The target is a nuclease from Leptolyngbyaceae.

Target sequence: MTQDSSDLITQLKAACDNLLWITESEHPFEAFCWQDQTASDLTDEQLLELTHHSIDTIVKTVDLDSFFEFVTQSQDWYSDEEIETMKKYQQLVATLKQHLTHLKVYRLGEIQLDIYIIGQTPNSHLAGITTKAVET

Starting minibinder: MSRDERELEELLEEAIRLLEEIRGRGLRELVEELENLIEAVIRILNEYRRNRENMSERLRDMFKYYIRVLKRRLRKLIREIREELRRQ

Predicted starting complex, target first:
């Protein structure tokens, strides 16, 4: 683990602090950096291997801005708590874009989902954040 | 009716009954907050039901998220009000 990777993980962890991804379940985000992987042509098969999923696992992608669309928008019924959470999500997206390029969101599974938000570091390694969701 | 929609409707009914119980009991900020939240819940449920037959996947995801947020907020506010009533 290089100093730059440790700094990245620290900054991603701080950006995710006290955020829960809310679906039918509630899960925090965790940061990762895969030092042994370069960011050329990540296939679904490679992703499933890296994340310890069976080859039969369904993989779908979502655009980063689309994934975070609703958590980063204000509504007139929001209280201070919802506005604070919205601002944390806006900062999380900004932090991801500041440190990573070619960001994509991968949804692994169907009902019980592992979600990987993966981009490229300046050194072309794969890094990002992960969470879990339940969608029925 | 989805589980989230059903649960929000049940919370809305509870919230309306609670509002009637607490009016005039010196909890003006909580009453106002509950009134505003009830209005928002009713508006979101009406919009969801109006769009149900022609709902794109994006619009469906939007309503799912808003219903879940409203459900969490309403549960928290109801709990806060009941705790305040217990202190009185």
């Amino acid at each position: 683990m290089t100093q730059d990777s440790s700094d990245l993980i620290t900054q991603l962890k701080a950006a995710c602090d006290n955020l829960l991804w809310i679906t039918e379940s509630e899960h925090p985000f965790e940061a990762f950096c895969w030092q042994d992987q370069t960011a050329s042509d990540l296939t679904d098969e490679q992703l499933l291997e890296l994340t310890h999923h069976s080859i039969d696992t369904i993989v779908k992608t979502v655009d980063l801005d689309s994934f975070f669309e609703f958590v980063t928008q204000s509504q007139d019924w929001y209280s201070d708590e919802e506005i604070e959470t919205m601002k944390k999500y806006q900062q999380l997206v900004a932090t991801l874009k500041q440190h990573l390029t070619h960001l994509k969101v991968y949804r692994l599974g169907e009902i019980q989902l592992d979600i990987y938000i993966i981009g490229q570091t300046p050194n072309s390694h794969l890094a990002g954040i992960t969470t879990k969701a339940v969608e029925t | 009716m989805s589980r989230d929609e059903r649960e929000l409707e049940e919370l809305l009914e509870e919230a309306i009954r609670l509002l009637e119980e607490i009016r005039g009991r010196g909890l003006r900020e909580l009453v106002e907050e509950l009134e505003n939240l009830i209005e928002a819940v009713i508006r979101i449920l009406n919009e969801y039901r109006r769009n149900r037959e022609n709902m794109s996947e994006r619009l469906r995801d939007m309503f799912k998220y808003y219903i879940r947020v409203l459900k969490r907020r309403l549960r928290k506010l109801i709990r806060e009000i009941r705790e305040e009533l217990r202190r009185q």

All structures and binding effects described here are computed predictions, not measurements.

## Design 1: Y65I+K76N

With Y65I+K76N, the binder is predicted to bind more weakly than the starting design, which remains the running best. On the binder's third helix, Tyr65 rests against the target's Phe70 and Val71, while the smaller Ile reaches only Val71. Further along, Lys76 forms a salt bridge with target Glu81, which neutral Asn hardly reaches. Either loss could be responsible.

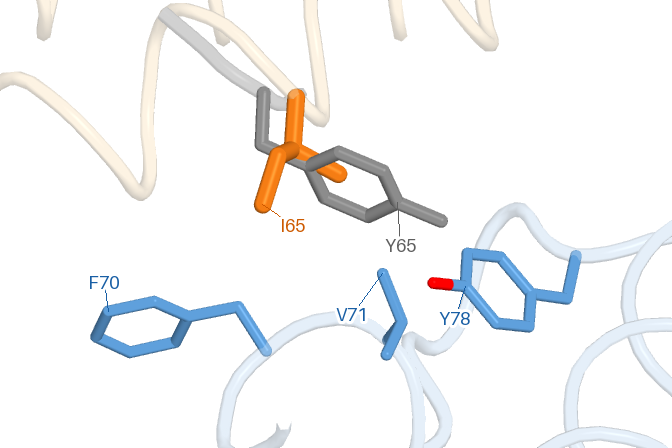
Y65I beside target Phe70, Val71 and Tyr78, with the old side chain gray, the new one orange and target residues blue. Throughout, dashed lines are the polar contacts of just the one model drawn; a bond that most other predictions lack is treated as absent in the text.

## Design 2: R43K

R43K leaves predicted affinity about the same and is not kept. This second-helix residue pairs with target Asp76 as either Arg or Lys, so either positive side chain seems adequate. Binder Ile44 also settles against target Trp77, with no evident benefit.

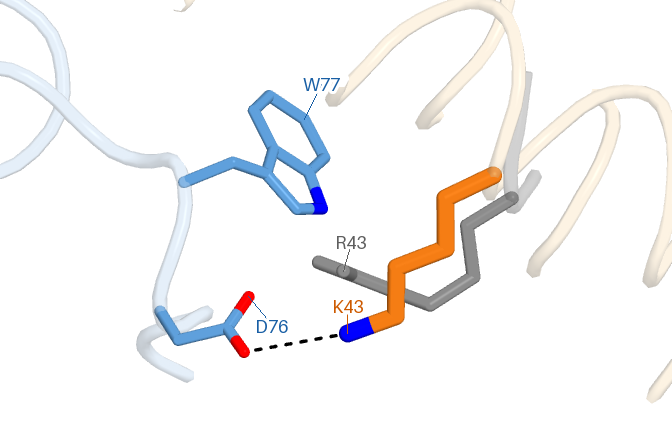
R43K with target Asp76 and Trp77.

## Design 3: N51R+E53P+L70G

N51R+E53P+L70G makes little difference to predicted binding, so the running best stands. Binder positions 51 and 53 make no lasting target contact before or after. Leu70, on the third helix, lies against target Trp77, and Gly gives up most of that contact. Binder Ile44 again meets Trp77 and may compensate.

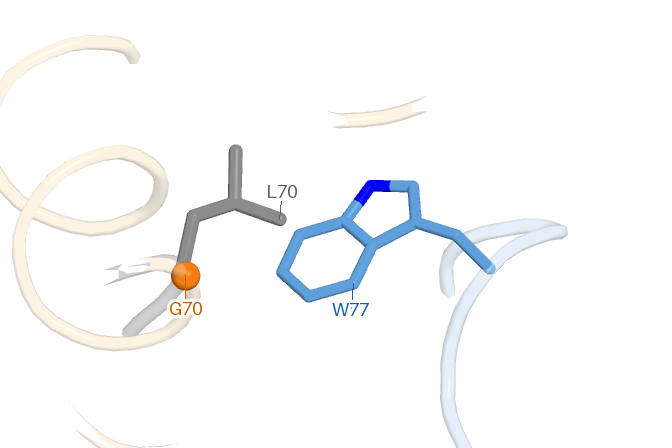
L70G next to target Trp77.

## Design 4: Y66F

Y66F is neither a better nor a poorer predicted binder, and is set aside. Tyr66, on the third helix, contacts target Gln75 and Trp77 and hydrogen-bonds to Gln75. Phe keeps the packing without the hydroxyl, suggesting that the hydrogen bond adds little.

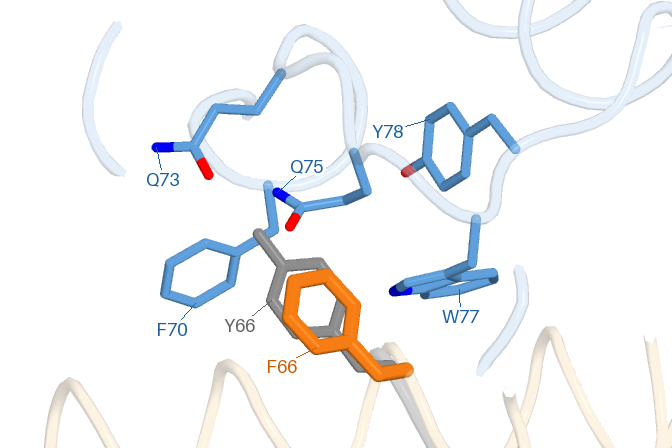
Y66F among target residues including Gln75 and Trp77.

## Design 5: R68H+L70Y

Predicted affinity falls with R68H+L70Y, and the pair is dropped. On the third helix, His68 retains Arg's contact with target Thr23 but loses the salt bridge to Glu135. Tyr70 trades Leu's packing against target Trp77 for a hydrogen bond to Glu82.

The binder also shifts. Its Ile44 and Glu47 now meet Trp77, but Ala40 leaves that ring, Arg43 loses target Asp76, and Tyr66 loses its hydrogen bond to Gln75. The bulky Tyr70 may force this movement, though the mutations are not separated here.

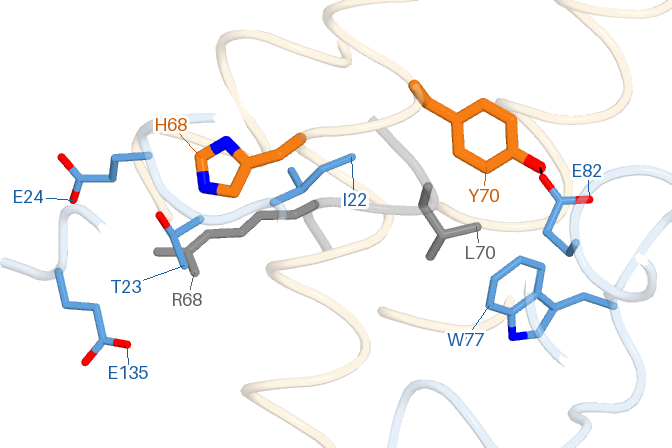
R68H+L70Y with target residues including Thr23, Trp77, Glu82 and Glu135.

## Design 6: Y66I

For Y66I, predicted binding is essentially unchanged, and Tyr stays. Ile still touches target Gln75 but gives up both the hydrogen bond and the Trp77 contact. Apparently a smaller hydrophobic side chain can suffice here.

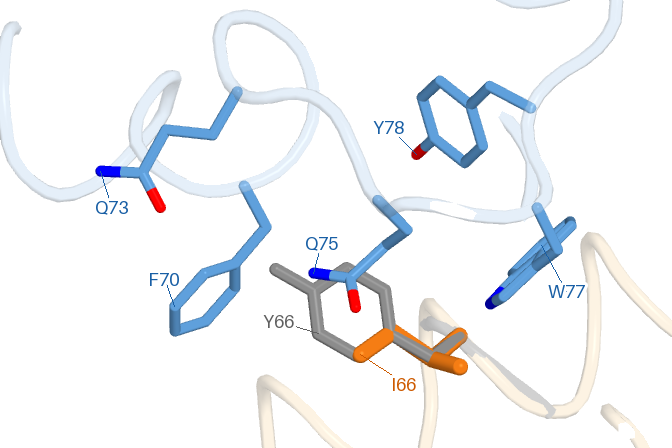
Y66I near target Gln75 and Trp77.

## Design 7: R3Q+L70H+R73L

R3Q+L70H+R73L is a much poorer predicted binder and is discarded. Arg3, on the first helix, only grazes target Glu24, so Gln has little to lose. His70 stays against target Trp77 and adds a hydrogen bond to Glu82. On the third helix, Leu73 replaces Arg's salt bridge to Glu82 with packing against Glu81 and Glu82.

Binder Val69 loses Trp77, although Arg43 and Ile44 gain it. Placing a greasy side chain against carboxylates may be costly, as may disturbing the packing around Trp77.

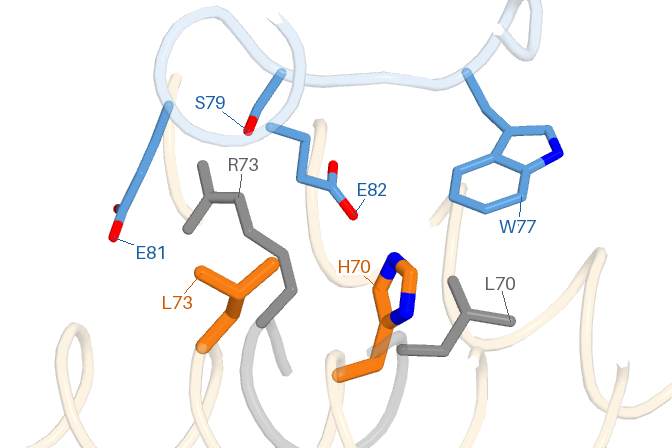
R73L+L70H with target Trp77, Ser79, Glu81 and Glu82.

## Design 8: R68F

Predicted affinity holds steady with R68F, which is not carried forward. Phe leaves Arg's partners, target Thr23 and Glu135, and lies against Ile22 and Glu26, while binder Arg72 loses its hold on those same residues. The new packing may offset the lost salt bridges, or they may be worth little.

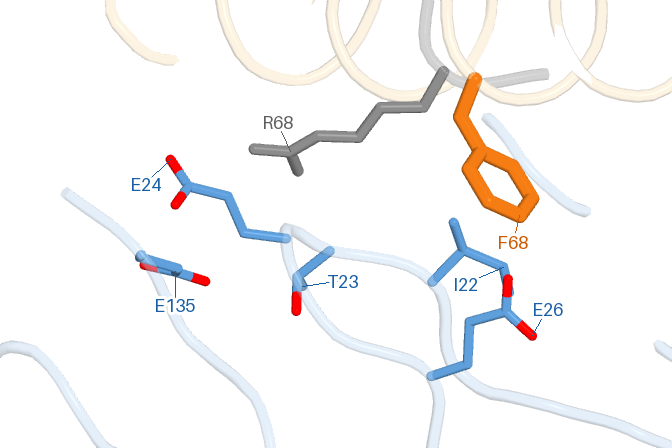
R68F with target residues including Ile22, Thr23, Glu26 and Glu135.

## Design 9: R3F+Y65M

R3F+Y65M is predicted to bind far more weakly, leaving the running best in place. Phe3 makes no lasting target contact. Met65 keeps target Phe70 but loses Val71, and binder Arg43 parts from target Asp76. A flexible Met may cover this hydrophobic patch less well than a ring, though an effect of Phe3 cannot be excluded.

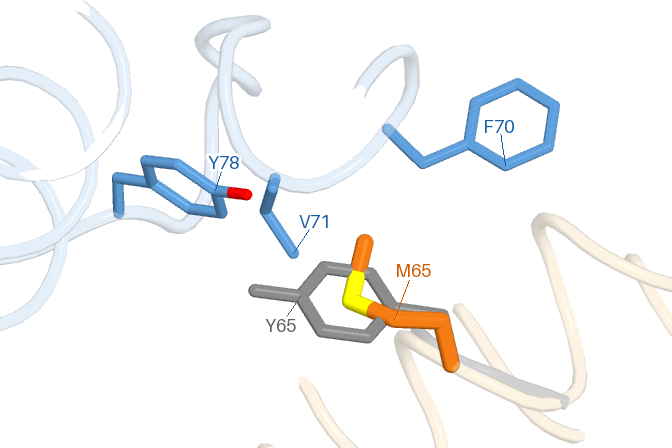
Y65M beside target Phe70, Val71 and Tyr78.

## Design 10: A40I+Y65I

A40I+Y65I is predicted to bind about as tightly as the running best and is not adopted. On the second helix, Ile40 contacts target Trp77 as Ala does, and binder Ile44 joins in. Ile65 this time touches target Phe70 alone.

Losing part of the position 65 contact is therefore tolerable in this setting. Either extra packing on Trp77 compensates, or K76N accounts for much of the drop in design 1.

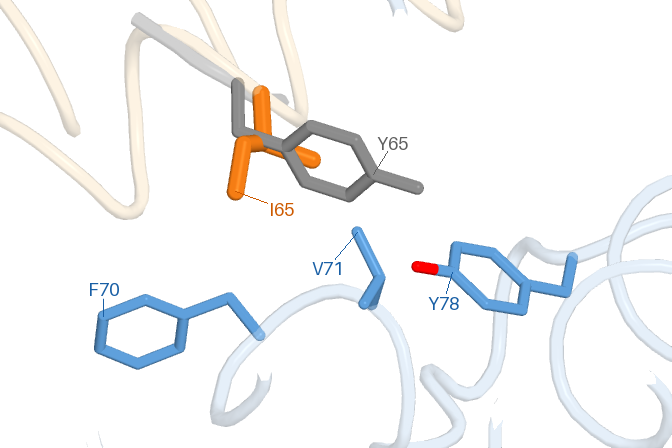
Y65I with target Phe70, Val71 and Tyr78.

## Design 11: R73A

R73A is predicted to bind more tightly and becomes the running best. Arg73 forms a salt bridge with target Glu82, whereas Ala hardly touches it, so the contacts do not explain the gain. Ala's strong helix preference may help, or a long Arg may cost more to bury and immobilize than its salt bridge repays.

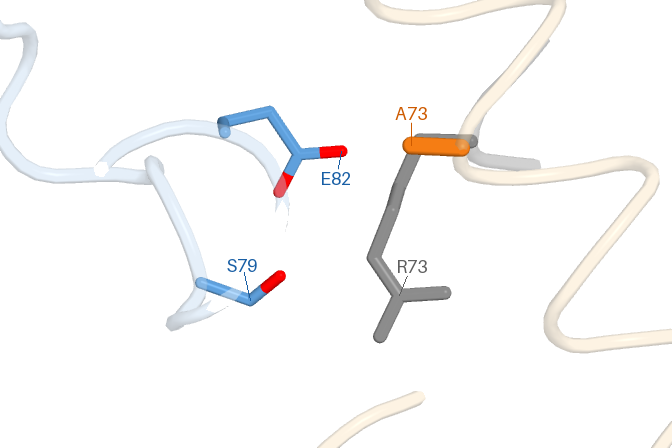
R73A near target Ser79 and Glu82.

## Design 12: K64E

Adding K64E to the new running best has no clear effect on predicted affinity, so Lys stays. This third-helix residue only brushes target Thr136, and Glu makes no lasting contact. The position seems too peripheral for a charge reversal to matter.

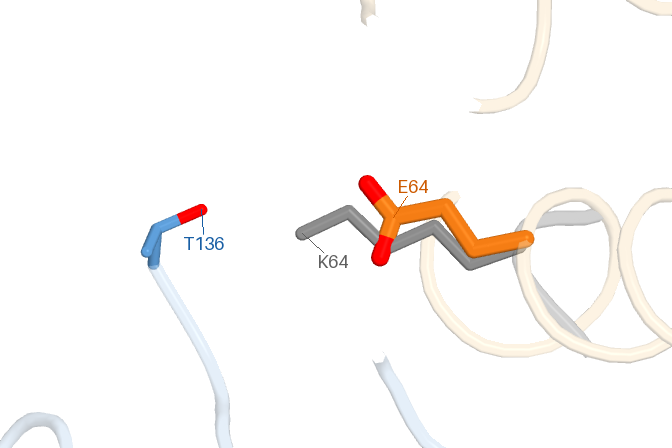
K64E near target Thr136.

## Design 13: D61E+R68I+R72H

D61E+R68I+R72H comes out level in predicted binding and is not retained. Binder residue 61, on the third helix, skims target Phe70 as either Asp or Glu. Ile68 keeps target Ile22 and Thr23 but loses Glu24. His72 gives up Ile22 and turns the salt bridge with target Glu26 into a hydrogen bond.

Binder Arg58 meanwhile gains contacts with target Ser66 and Phe70. As in design 8, the edge around Ile22 appears forgiving.

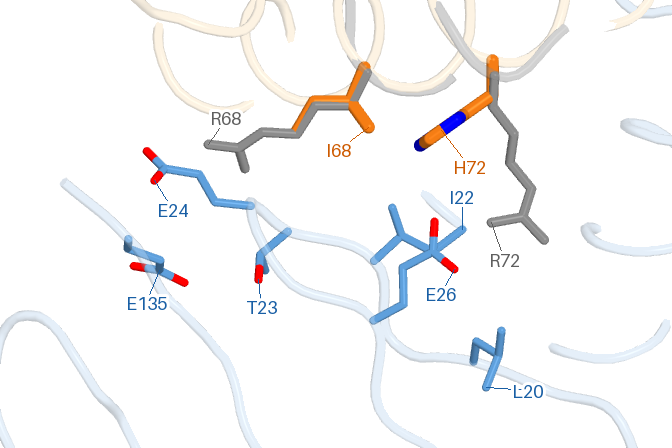
R68I+R72H with target residues including Ile22, Thr23, Glu24 and Glu26.

## Design 14: Y66K+L70F+K76L

With Y66K+L70F+K76L, predicted affinity falls sharply, and none of these mutations is kept. Lys66 touches target Trp77 but loses Gln75, placing a charge where hydrophobic side chains are tolerated. The binder's Phe70 contacts Trp77 as Leu does, while Leu76 abandons target Glu81 altogether.

Elsewhere, binder Ala40 and Arg43 lose target Trp77 and Asp76, and binder Asp4 approaches the like-charged target Glu24. Any of the mutations could contribute, but the second helix loses the same contacts as in design 5, which also has a large ring at position 70.

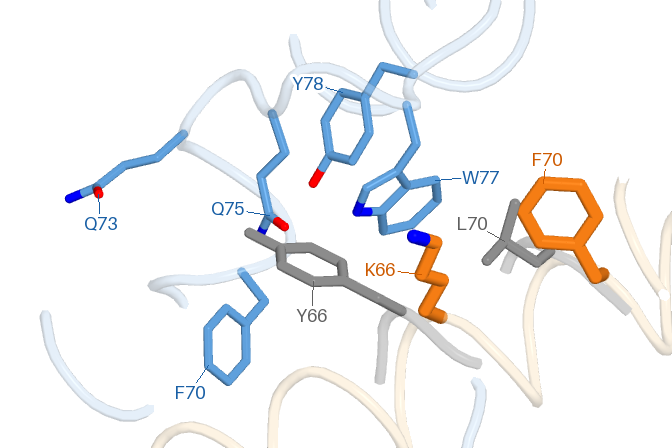
Y66K+L70F among target residues including Gln75 and Trp77.

## Design 15: R58Y+A73Q+K76R

R58Y+A73Q+K76R is a better predicted binder and takes over as the running best. Early in the third helix, Tyr58 replaces Arg's salt bridge to target Glu69 with a hydrogen bond, and packs against Glu69 and Phe70. Gln73 reaches further than Ala, lying against target Glu82 and hydrogen-bonding to the backbone of Trp77.

Arg76 keeps Lys's hold on target Glu81, adds a salt bridge to Glu82 and hydrogen-bonds to Ser79. Its broad guanidinium group suits such a cluster of acceptors. All these changes look helpful, but their shares are unknown.

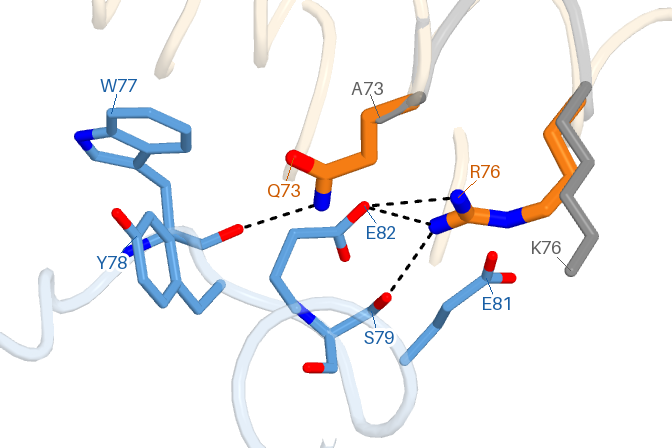
K76R+A73Q with target residues including Trp77, Ser79, Glu81 and Glu82.

## Design 16: M62E+L70F+Q73R

Much weaker binding is predicted for M62E+L70F+Q73R, so design 15 stays the running best. On the third helix, Glu62 still meets target Phe70, but puts a carboxylate where Met offers a hydrophobic surface. Arg73 gives up the Trp77 backbone bond, forms salt bridges with target Glu81 and Glu82, and takes Ser79 from binder Arg76, so the arginines may be competing.

The binder's Phe70 stays against target Trp77, yet Ala40 and Arg43 again lose their partners. That recurrence suggests a large ring here pries the second helix away.

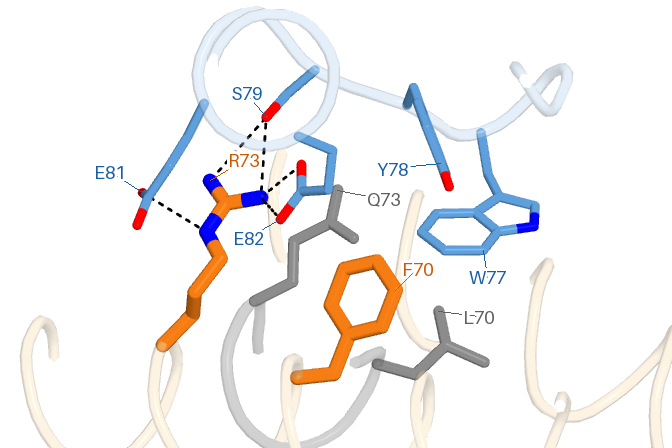
Q73R+L70F with target residues including Trp77, Ser79, Glu81 and Glu82.

## Design 17: Y65F+Y66W

Predicted affinity rises with Y65F+Y66W, making it the running best. Phe65 keeps target Phe70 and Val71 while shedding a hydroxyl. Trp66 still lies against target Gln75 and Trp77, without the hydrogen bond that design 4 suggests is dispensable. Binder Asp61 also closes in on target Phe70.

The larger indole may bury more surface, and Phe may better match its hydrophobic neighbours, but neither mutation is tested alone.

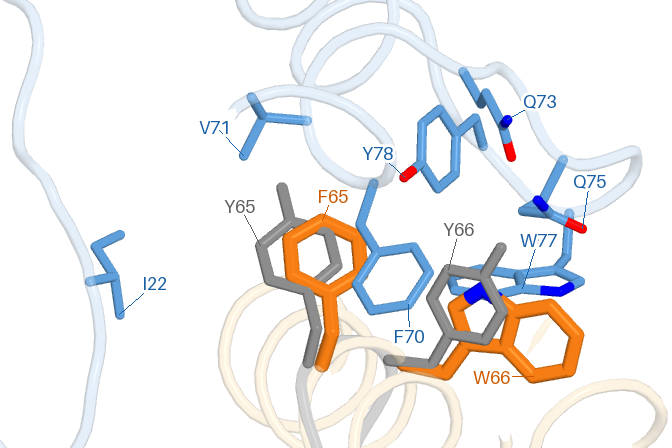
Y66W+Y65F among target residues including Phe70, Val71, Gln75 and Trp77.

## Design 18: I44T+F65M

I44T+F65M is predicted to bind much more weakly and is not kept. Binder residue 44, on the second helix, only skims target Trp77 as either Ile or Thr. Met65 again holds target Phe70 and loses Val71. Binder Gln73 trades its Trp77 backbone bond for one to Glu82, Arg76 loses Ser79, and Asp4 nears target Glu24.

Met65 accompanies a large drop here and in design 9, making it the likelier cause. Since Ile65 also misses Val71 in design 10 without penalty, that lost contact cannot be the whole explanation.

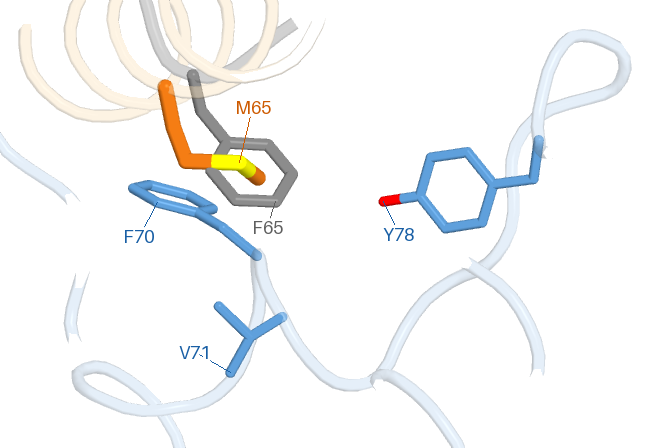
F65M beside target Phe70, Val71 and Tyr78.

## What the predictions favor

Design 17 is the best overall. It differs from the start by R58Y+Y65F+Y66W+R73Q+K76R and is predicted to bind far more tightly, with a confidently modelled interface.

Final sequence: MSRDERELEELLEEAIRLLEEIRGRGLRELVEELENLIEAVIRILNEYRRNRENMSEYLRDMFKFWIRVLKRQLRRLIREIREELRRQ

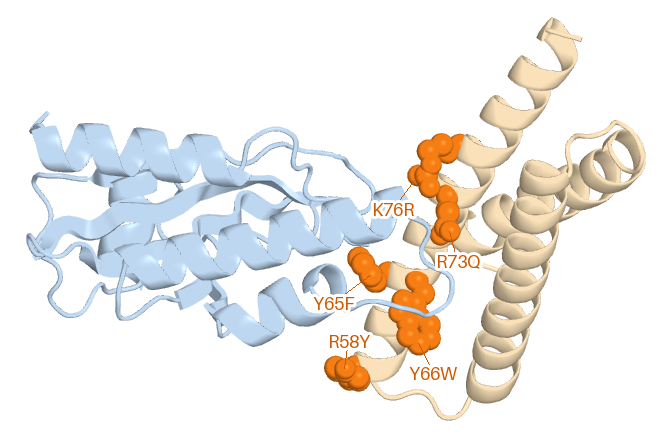
The final complex, with the target pale blue, the binder pale orange and side chains that differ from the start as orange spheres.

The predictions favor a third helix that covers the target's Phe70, Val71 and Trp77 with hydrophobic side chains. That means aromatics at binder positions 58, 65 and 66, supported by Met62, Val69 and Leu70. On the second helix, Ala40 meets Trp77 and a positive residue at 43 pairs with Asp76. At the acidic patch of target Glu81 and Glu82, they favor Arg at binder position 76 and Ala or Gln at 73. Positions 64, 68 and 72 appear more permissive.

Avoid Arg at binder position 73, despite its salt bridges. On evidence from combined mutations only, also avoid Met at 65, rings at 70, charges at 62 or 66, Leu at 73 and loss of the positive charge at 76.